The target was a DUF1330 domain-containing protein from Alphaproteobacteria.

Target sequence: MTRFTDTNREQFEQFKSLDRNSPINMINLVQFHDVAQYPAEHPLAADALTGAQAYKNYGAASGPIMQRVGGKIIWRGDFDLTLIGDASEVWDAMFIVQYPTAAAFLEMVTNPEYQRAVVHRQAAVLNSRLIRSRPLEVSETFE

Starting antibody Fv, with heavy (HC) and light (LC) chains each numbered sequentially: VH: EVQLVESGGGLVQPKGSLKLSCAASGFTFSDYAMNWVRQAPGKGLEWVARIKYKSNSYVTYYADSVKDRFTISRDDSQSMLYLQMNNLKTEDTAMYYCVRGGFAYWGQGTSVTVSS VL: DIQMTQSPASLSASVGETVTITCRASGNIKNRLAWFQQKQGKSPQLLVYNANKLADGVPSRFSGSGSGTQYSLKINSLQPEDFGSYYCQHFSPSSVTFGGGTKLEIK

Here is the predicted structure of the unmutated complex.
């Protein structure tokens, strides 16, 4: 199974080329390492943290930055089962962050303070999906 | 450049005491857990002790072989790590290394010989 | 407490050969394992961390592998500078354990 932990240059350029002035919902699916994969030079490398603990460190470090740009968690789920898909795809965290604009998301991820926080995410994440969507009104059918 | 320089080794009699020091430079010392590791002549590596940093309340851990005899401590304002060794035994004879938390950086060691 | 059994205790090999050193843990250590090289009269140097990640500056002929209770260090195409002692290491929140070591000698 192909695993994805970070953005690549091509997809990040595509993200920047889309509309920047409208709200976005960023869909997050995250699977943690059992043991956090901090680089040997990192202060926490010897602490034997779990991936979950490292992701909590990422949340603590990045959360103020996310809130400053107007990001809000609008949905959270606790993973039960992949009913349709690759059976090996399991998730430890599932949530959606709404940003007031795509520019707000870009402001957050390009912030040097955020770049320092992302080391915790890199140590925590075994596999992930990060999907940009445009918010729609809730409806009774899929129309 | 990360540097760790041990000092304070020497010859000491059994049941004696000795205090080792390690001067750290080239990194933010207060952010890192620190360790002592020793190696008896011709033998393998043995971890001795670890001390955490301020946000973890400077918690300490010891190998069973040195527990209650050795005390690890640190002075973040001077970037110094210490090992107070009491009630020394001949089996404590070793090269003692100062080691930064992730074990990527080791000092050159200071030699301790416990002999009558 | 986790015990680490490293094998072999000594190994003779020629330049250009490929060698493998193993560590067995008494329980699942979840890749909390490192490999060190120590040349005679020198401090240990980190080779591999997190079971399979090379430390900075370590040649690609070194590789770590394994999971659970069994781990290996492989050295492809031995060079003269690779002879010395090798140690595996497990760490937990409260303790650190080294394997007994492997002395790699020139044949």
């Amino acid at each position: 199974m192909t695993r994805f932990t970070d953005t690549n240059r091509e997809q990040f350029e595509q993200f920047k080329s889309l509309d920047r002035n409208s709200p976005i919902n960023m869909i997050n699916l995250v699977q943690f390492h059992d043991v956090a994969q901090y680089p040997a030079e990192h202060p926490l490398a010897a602490d034997a943290l779990t991936g979950a603990q490292a992701y909590k460190n990422y949340g603590a470090a990045s959360g103020p930055i996310m809130q400053r740009v107007g990001g809000k968690i609008i949905w959270r789920g606790d993973f039960d089962l992949t009913l349709i898909g690759d059976a090996s795809e399991v998730w430890d965290a599932m949530f959606i962050v709404q940003y007031p604009t795509a520019a707000a998301f870009l402001e957050m991820v390009t912030n040097p303070e955020y770049q320092r926080a992302v080391v915790h995410r890199q140590a925590a994440v075994l596999n992930s999906r990060l999907i940009r969507s445009r918010p729609l009104e809730v409806s009774e059918t899929f129309e | 450049e990360v540097q760790l320089v041990e000092s304070g080794g020497g010859l000491v009699q059994p049941k004696g005491s000795l205090k080792l020091s390690c001067a750290a430079s080239g990194f933010t010392f207060s952010d890192y857990a620190m360790n002592w590791v020793r190696q008896a002549p011709g033998k393998g590596l043995e971890w001795v002790a670890r001390i955490k940093y301020k946000s973890n309340s400077y918690v300490t851990y010891y190998a069973d072989s040195v527990k209650d005899r050795f005390t690890i401590s640190r002075d973040d304002s001077q970037s110094m790590l210490y090992l107070q060794m009491n009630n020394l035994k001949t089996e404590d004879t070793a090269m003692y290394y100062c080691v930064r938390g992730g074990f990527a950086y080791w000092g050159q060691g200071t030699s301790v010989t416990v002999s009558s | 407490d986790i015990q680490m059994t490293q094998s072999p205790a000594s190994l003779s090999a020629s330049v250009g050969e490929t060698v493998t050193i193993t560590c067995r843990a008494s329980g699942n250590i979840k890749n909390r394992l490192a490999w060190f090289q120590q040349k005679q009269g020198k401090s240990p140097q980190l080779l591999v961390y997190n079971a399979n990640k090379l430390a900075d500056g370590v040649p690609s002929r070194f590789s770590g592998s394994g999971s659970g209770t069994q781990y290996s260090l492989k050295i492809n195409s031995l060079q003269p500078e690779d002879f010395g002692s090798y140690y595996c290491q497990h760490f937990s929140p409260s303790s650190v354990t080294f394997g007994g070591g492997t002395k790699l000698e020139i044949k």

All structures and binding effects described here came from computation rather than measurement.

## Trial 1: HC K52E

The first mutation was HC K52E, in CDR-H2, and the predicted outcome was a loss of affinity. In the parent sequence, the best design so far, the lysine formed a salt bridge with target D47. The variant could not be placed reliably on the target, probably because glutamate turned that attraction into a repulsion between carboxylates.

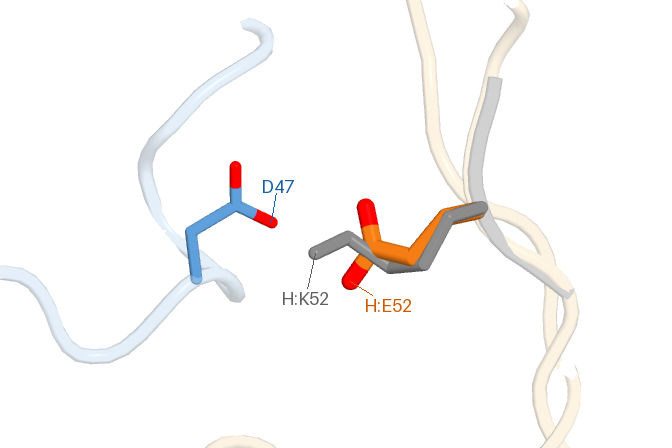
HC K52E is overlaid on the parent pose near target D47, with the old side chain in gray, the new one in orange and the target in blue. Throughout, dashed lines are the polar contacts of just the one model drawn; only those that persist from model to model count as bonds in the text.

## Trial 2: HC G101R and HC Y105D

With HC G101R and HC Y105D together in CDR-H3, modelled binding deteriorated relative to the parent sequence. HC G101 had only grazed target A46, as HC Y105 had target E41, and no dependable pose emerged for the variant. A long arginine may have been hard to fit where glycine had sat, but the two mutations were not tested separately.

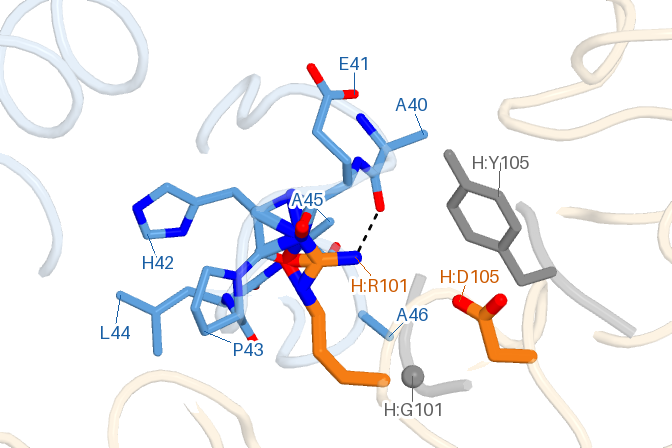
HC G101R and HC Y105D are shown beside target residues A40 to A46.

## Trial 3: HC G102A

The HC G102A mutation enhanced predicted affinity for the target. This CDR-H3 glycine had made only glancing contact with target A40, A45 and A46, whereas alanine packed against A45 and A46. The added methyl group probably filled a small space beside these helical alanines, whose short nonpolar side chains allow a close approach. The mutation was carried forward.

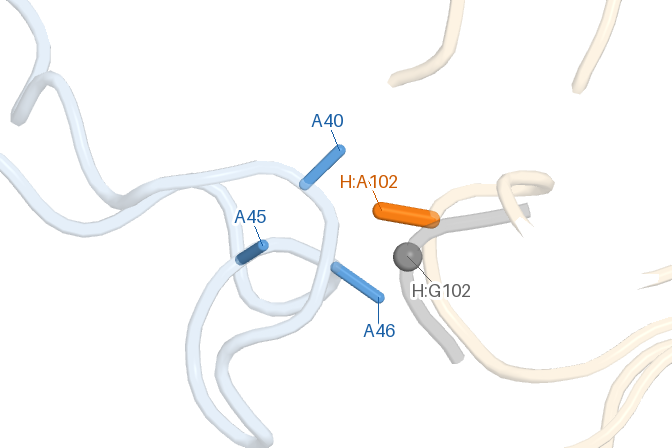
HC G102A is shown with target A40, A45 and A46.

## Trial 4: HC Y32R

The computed affinity of the HC Y32R variant was far lower than that of the parent sequence. The CDR-H1 tyrosine had hydrogen-bonded to the backbone of target E41 and rested against target P43. With arginine, the binding pose was uncertain. Aromatic rings pack well on proline, and a flexible, charged chain may have been a poor substitute for that flat surface.

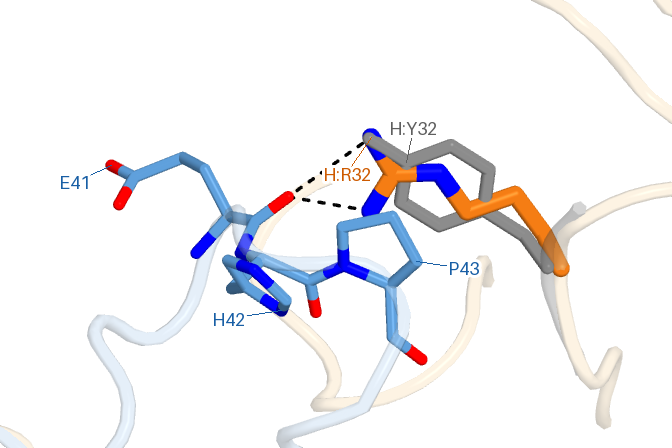
HC Y32R is shown with target E41, H42 and P43.

## Trial 5: LC N50L

Once LC N50L was made, the binder was expected to grip the target more tightly than the parent sequence did. The CDR-L2 asparagine had both hydrogen-bonded to target Q37 and packed against it, and leucine kept only the packing. A hydrogen bond can be worth little when both partners must give up water to form it, so nonpolar contact along the glutamine may have been the better bargain. LC N50L joined HC G102A in the parent sequence.

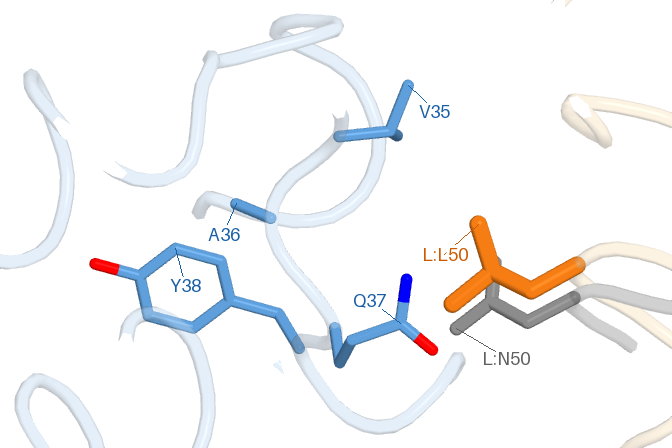
LC N50L is shown with target V35, A36, Q37 and Y38.

## Trial 6: HC A102W

The binder was next modified through HC A102W, and its predicted affinity fell sharply. Alanine had fitted against target A45 and A46, but tryptophan left the complex without a well-defined arrangement. The space that accepted a methyl group was apparently much too small for an indole, and alanine stayed.

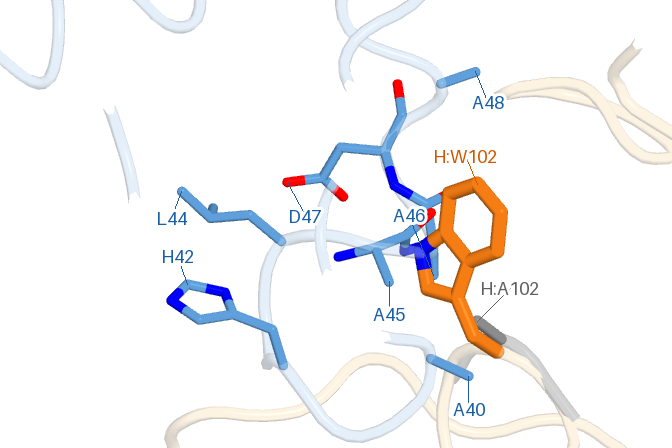
HC A102W is overlaid on the parent pose among target A40, H42 and L44 to A48.

## Trial 7: HC Y32R

HC Y32R was tried again, now in a parent sequence containing LC L50, and the predicted outcome was a loss of affinity. This time arginine reproduced the tyrosine's hydrogen bond to the target E41 backbone and its packing on P43. The losses lay nearby: HC D31 no longer packed on target P43, HC R100 lost its bond to the target E41 backbone, and HC A104 came away from target A40. Arginine thus seemed to preserve its own contacts at the expense of its neighbours.

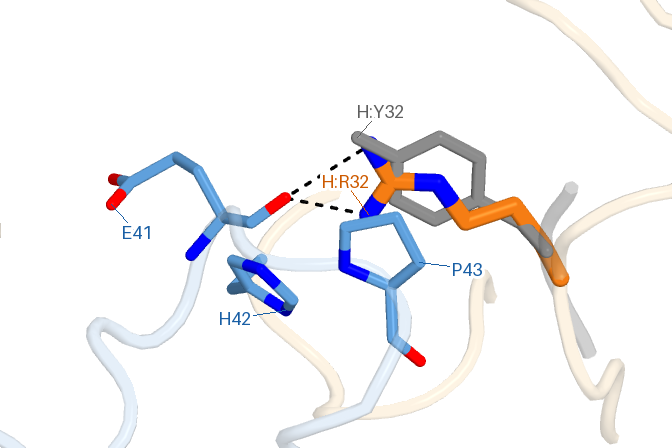
HC Y32R is shown beside target residues E41 to P43.

## Trial 8: HC Y32D and LC Y49D

When HC Y32D was combined with LC Y49D, modelled binding deteriorated greatly. The HC tyrosine had engaged target E41 and P43, while the LC tyrosine, a framework residue, had lain against target P39 and A40. No trustworthy pose was found for the variant. Replacing both rings with short carboxylates probably removed packing on the prolines and brought negative charge near target E41, although the share due to each mutation was unknown.

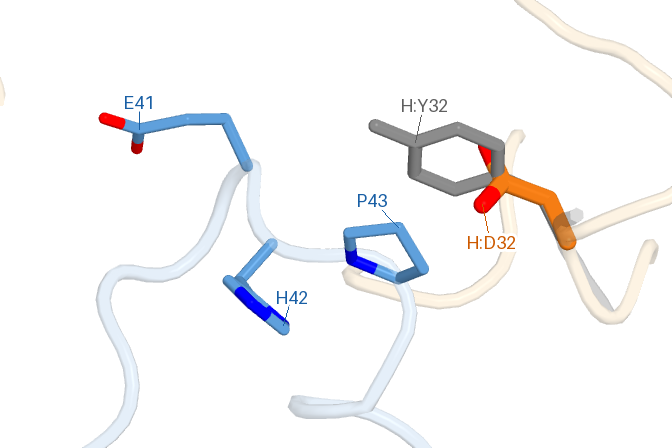
HC Y32D is overlaid on the parent pose beside target E41, H42 and P43.

## Trial 9: LC K30R

The LC K30R mutation was about neutral with respect to predicted affinity. At this CDR-L1 position, lysine and arginine alike only brushed target D34 and V35. The exchange conserved the charge and made no salt bridge with D34, which was consistent with a peripheral role. The parent sequence kept its lysine.

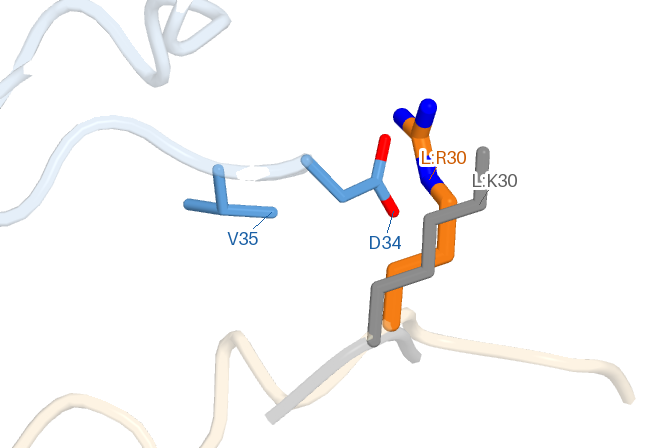
LC K30R is shown with target D34 and V35.

## Trial 10: HC Y32F

The computed affinity of the HC Y32F variant was about the same as that of the parent sequence. Phenylalanine lacked the hydrogen bond to the target E41 backbone but still packed on P43. Taken with the arginine trials, this suggested that the ring mattered more than the hydroxyl. Tyrosine was retained.

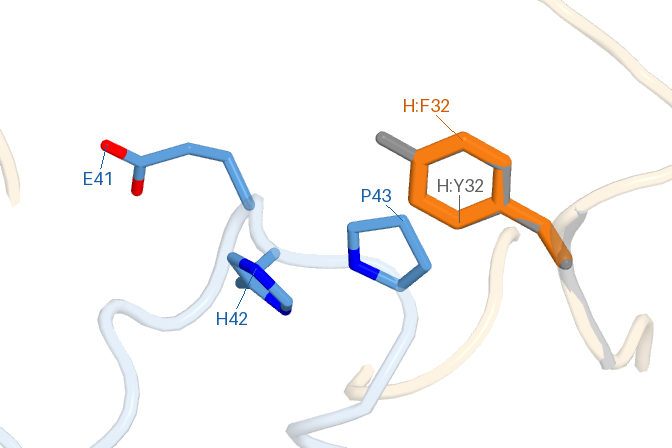
HC Y32F is shown with target E41, H42 and P43.

## Trial 11: HC R100H

Once HC R100H was made, the binder was expected to hold the target far more loosely than the parent sequence did. The CDR-H3 arginine had donated a hydrogen bond to the backbone of target E41, and the histidine variant had no clear binding pose. Histidine is shorter and mostly uncharged, so lost reach, lost charge near the glutamate or a changed loop shape could each have contributed.

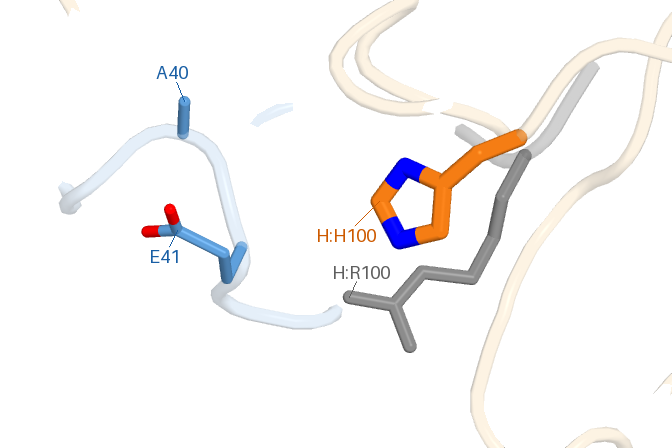
HC R100H is shown with target A40 and E41.

## Trial 12: HC D31F and HC A102K

The binder was modified through HC D31F and HC A102K, and its predicted affinity fell steeply. HC D31, in CDR-H1, had packed on target P43, and HC A102 on target A45 and A46. Neither replacement could be positioned with confidence. A long, charged lysine in the alanine's place may have caused crowding, as suspected for tryptophan, but a cost from the phenylalanine could not be excluded.

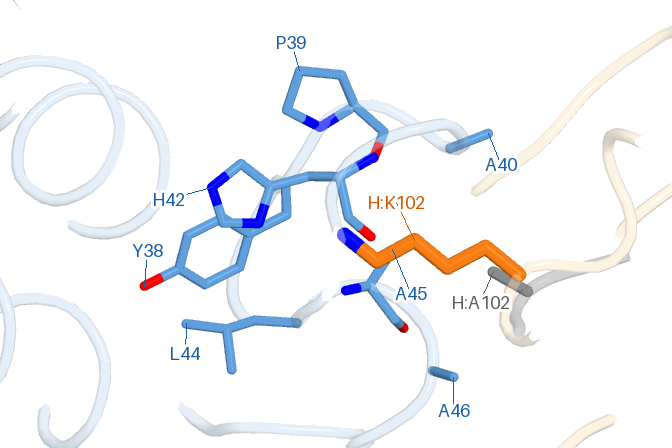
HC A102K is overlaid on the parent pose near target Y38 to A40, H42 and L44 to A46.

## Trial 13: HC R100S and LC F91I

For HC R100S paired with LC F91I, the predicted outcome was a large loss of affinity. Serine made no lasting contact with the target, whereas arginine had reached the E41 backbone. In CDR-L3, phenylalanine had packed on target A46, which isoleucine scarcely reached. Both smaller side chains therefore drew back from the target, and either or both could have caused the decline.

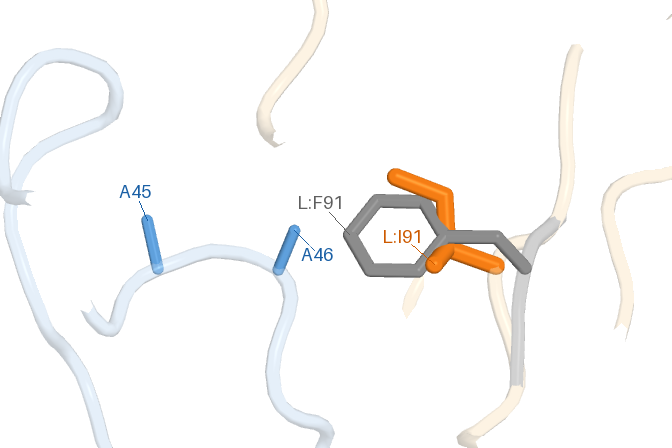
LC F91I is shown with target A45 and A46.

## Trial 14: HC A102E and LC F91K

With HC A102E and LC F91K, modelled binding deteriorated severely relative to the parent sequence. Both original residues had packed on target A46, and HC A102 on target A45 as well. The variant gave no reliable pose. Alanine side chains offer nothing to compensate a buried charge, so this patch probably suited the new pair poorly, though their individual effects were unresolved.

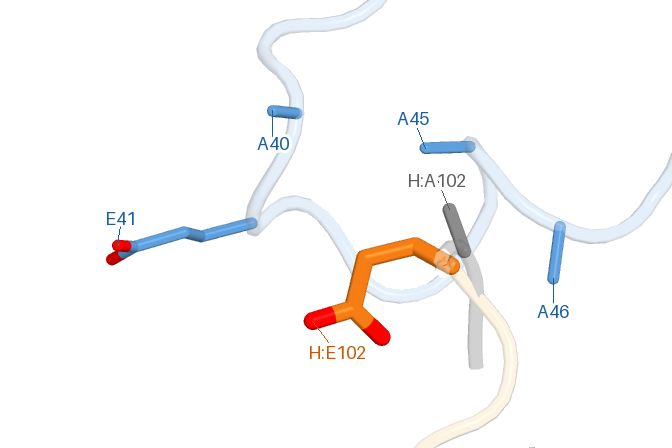
HC A102E is shown with target A40, E41, A45 and A46.

## Trial 15: HC Y105D and LC R32I

Together, HC Y105D and LC R32I enhanced predicted affinity for the target. HC Y105 had only skimmed target E41, and aspartate made no persistent contact. In CDR-L1, arginine had packed on target V35 and A48, while isoleucine packed on V35 alone. HC R100 also lost its hydrogen bond to the target E41 backbone, so that bond was apparently dispensable here.

These contacts did not explain the gain. Isoleucine is a natural partner for valine and is cheaper to remove from water than arginine, but neither mutation could be credited alone. Both were carried forward.

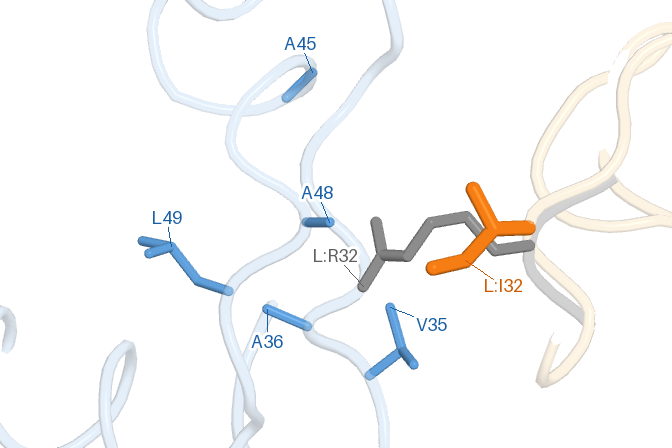
LC R32I is shown with target V35, A36, A45, A48 and L49.

## Trial 16: HC Y53D and LC I32R

The computed affinity of the variant bearing HC Y53D and the reversion LC I32R was lower than that of the parent sequence. The CDR-H2 tyrosine had hydrogen-bonded to target D47 and packed against it, whereas aspartate set a like charge beside it. The restored LC arginine packed on target V35 and A48 and bonded to the A48 backbone, yet these contacts did not rescue the pair. Repulsion at target D47 was a plausible cause, although the reversion may also have had a cost. Neither mutation was kept.

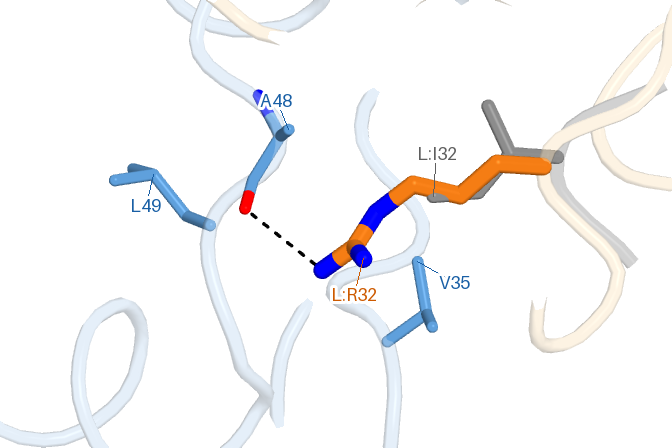
LC I32R is shown with target V35, A48 and L49.

## The final design

The best design came from trial 15 and carried HC G102A, HC Y105D, LC R32I and LC N50L. It was predicted to bind far better than the starting design, with moderate confidence in the modelled interface.

Final sequence: VH: EVQLVESGGGLVQPKGSLKLSCAASGFTFSDYAMNWVRQAPGKGLEWVARIKYKSNSYVTYYADSVKDRFTISRDDSQSMLYLQMNNLKTEDTAMYYCVRGAFADWGQGTSVTVSS VL: DIQMTQSPASLSASVGETVTITCRASGNIKNILAWFQQKQGKSPQLLVYLANKLADGVPSRFSGSGSGTQYSLKINSLQPEDFGSYYCQHFSPSSVTFGGGTKLEIK

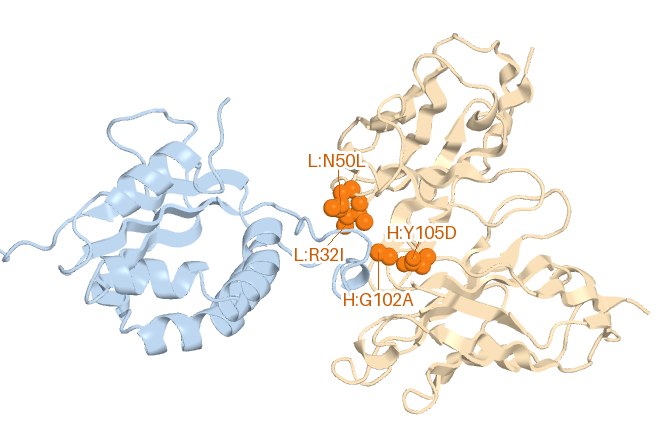
The final complex is shown with the target in pale blue, the binder in pale orange and the side chains that differ from the start as orange spheres.

## What the predictions favored

The binder recognized target V35 to A48, a stretch of loop with a short helical part, and the predictions favored nonpolar side chains sized to fit it. Against target A45 and A46, alanine at HC 102 did better than glycine and far better than tryptophan, with LC F91 packing alongside. Leucine was preferred to asparagine at LC 50, against target Q37. Isoleucine at LC 32 met target V35, but its benefit was seen only together with HC Y105D.

The target's prolines were met by aromatic rings: tyrosine or phenylalanine at HC 32 for P43, and LC Y49 for P39. Target D47 was best served by the positive charge of HC K52 and the hydrogen bonding of HC Y53. Arginine remained the choice at HC 100, even though its bond to target E41 was absent from the final model. The evidence for LC Y49, LC F91 and HC Y53 came only from paired mutations.

The predictions argued against acidic residues facing target D47, bulk or charge against target A45 and A46, and charged replacements for the rings on the target's prolines. They favored well-fitted packing even where it cost a hydrogen bond.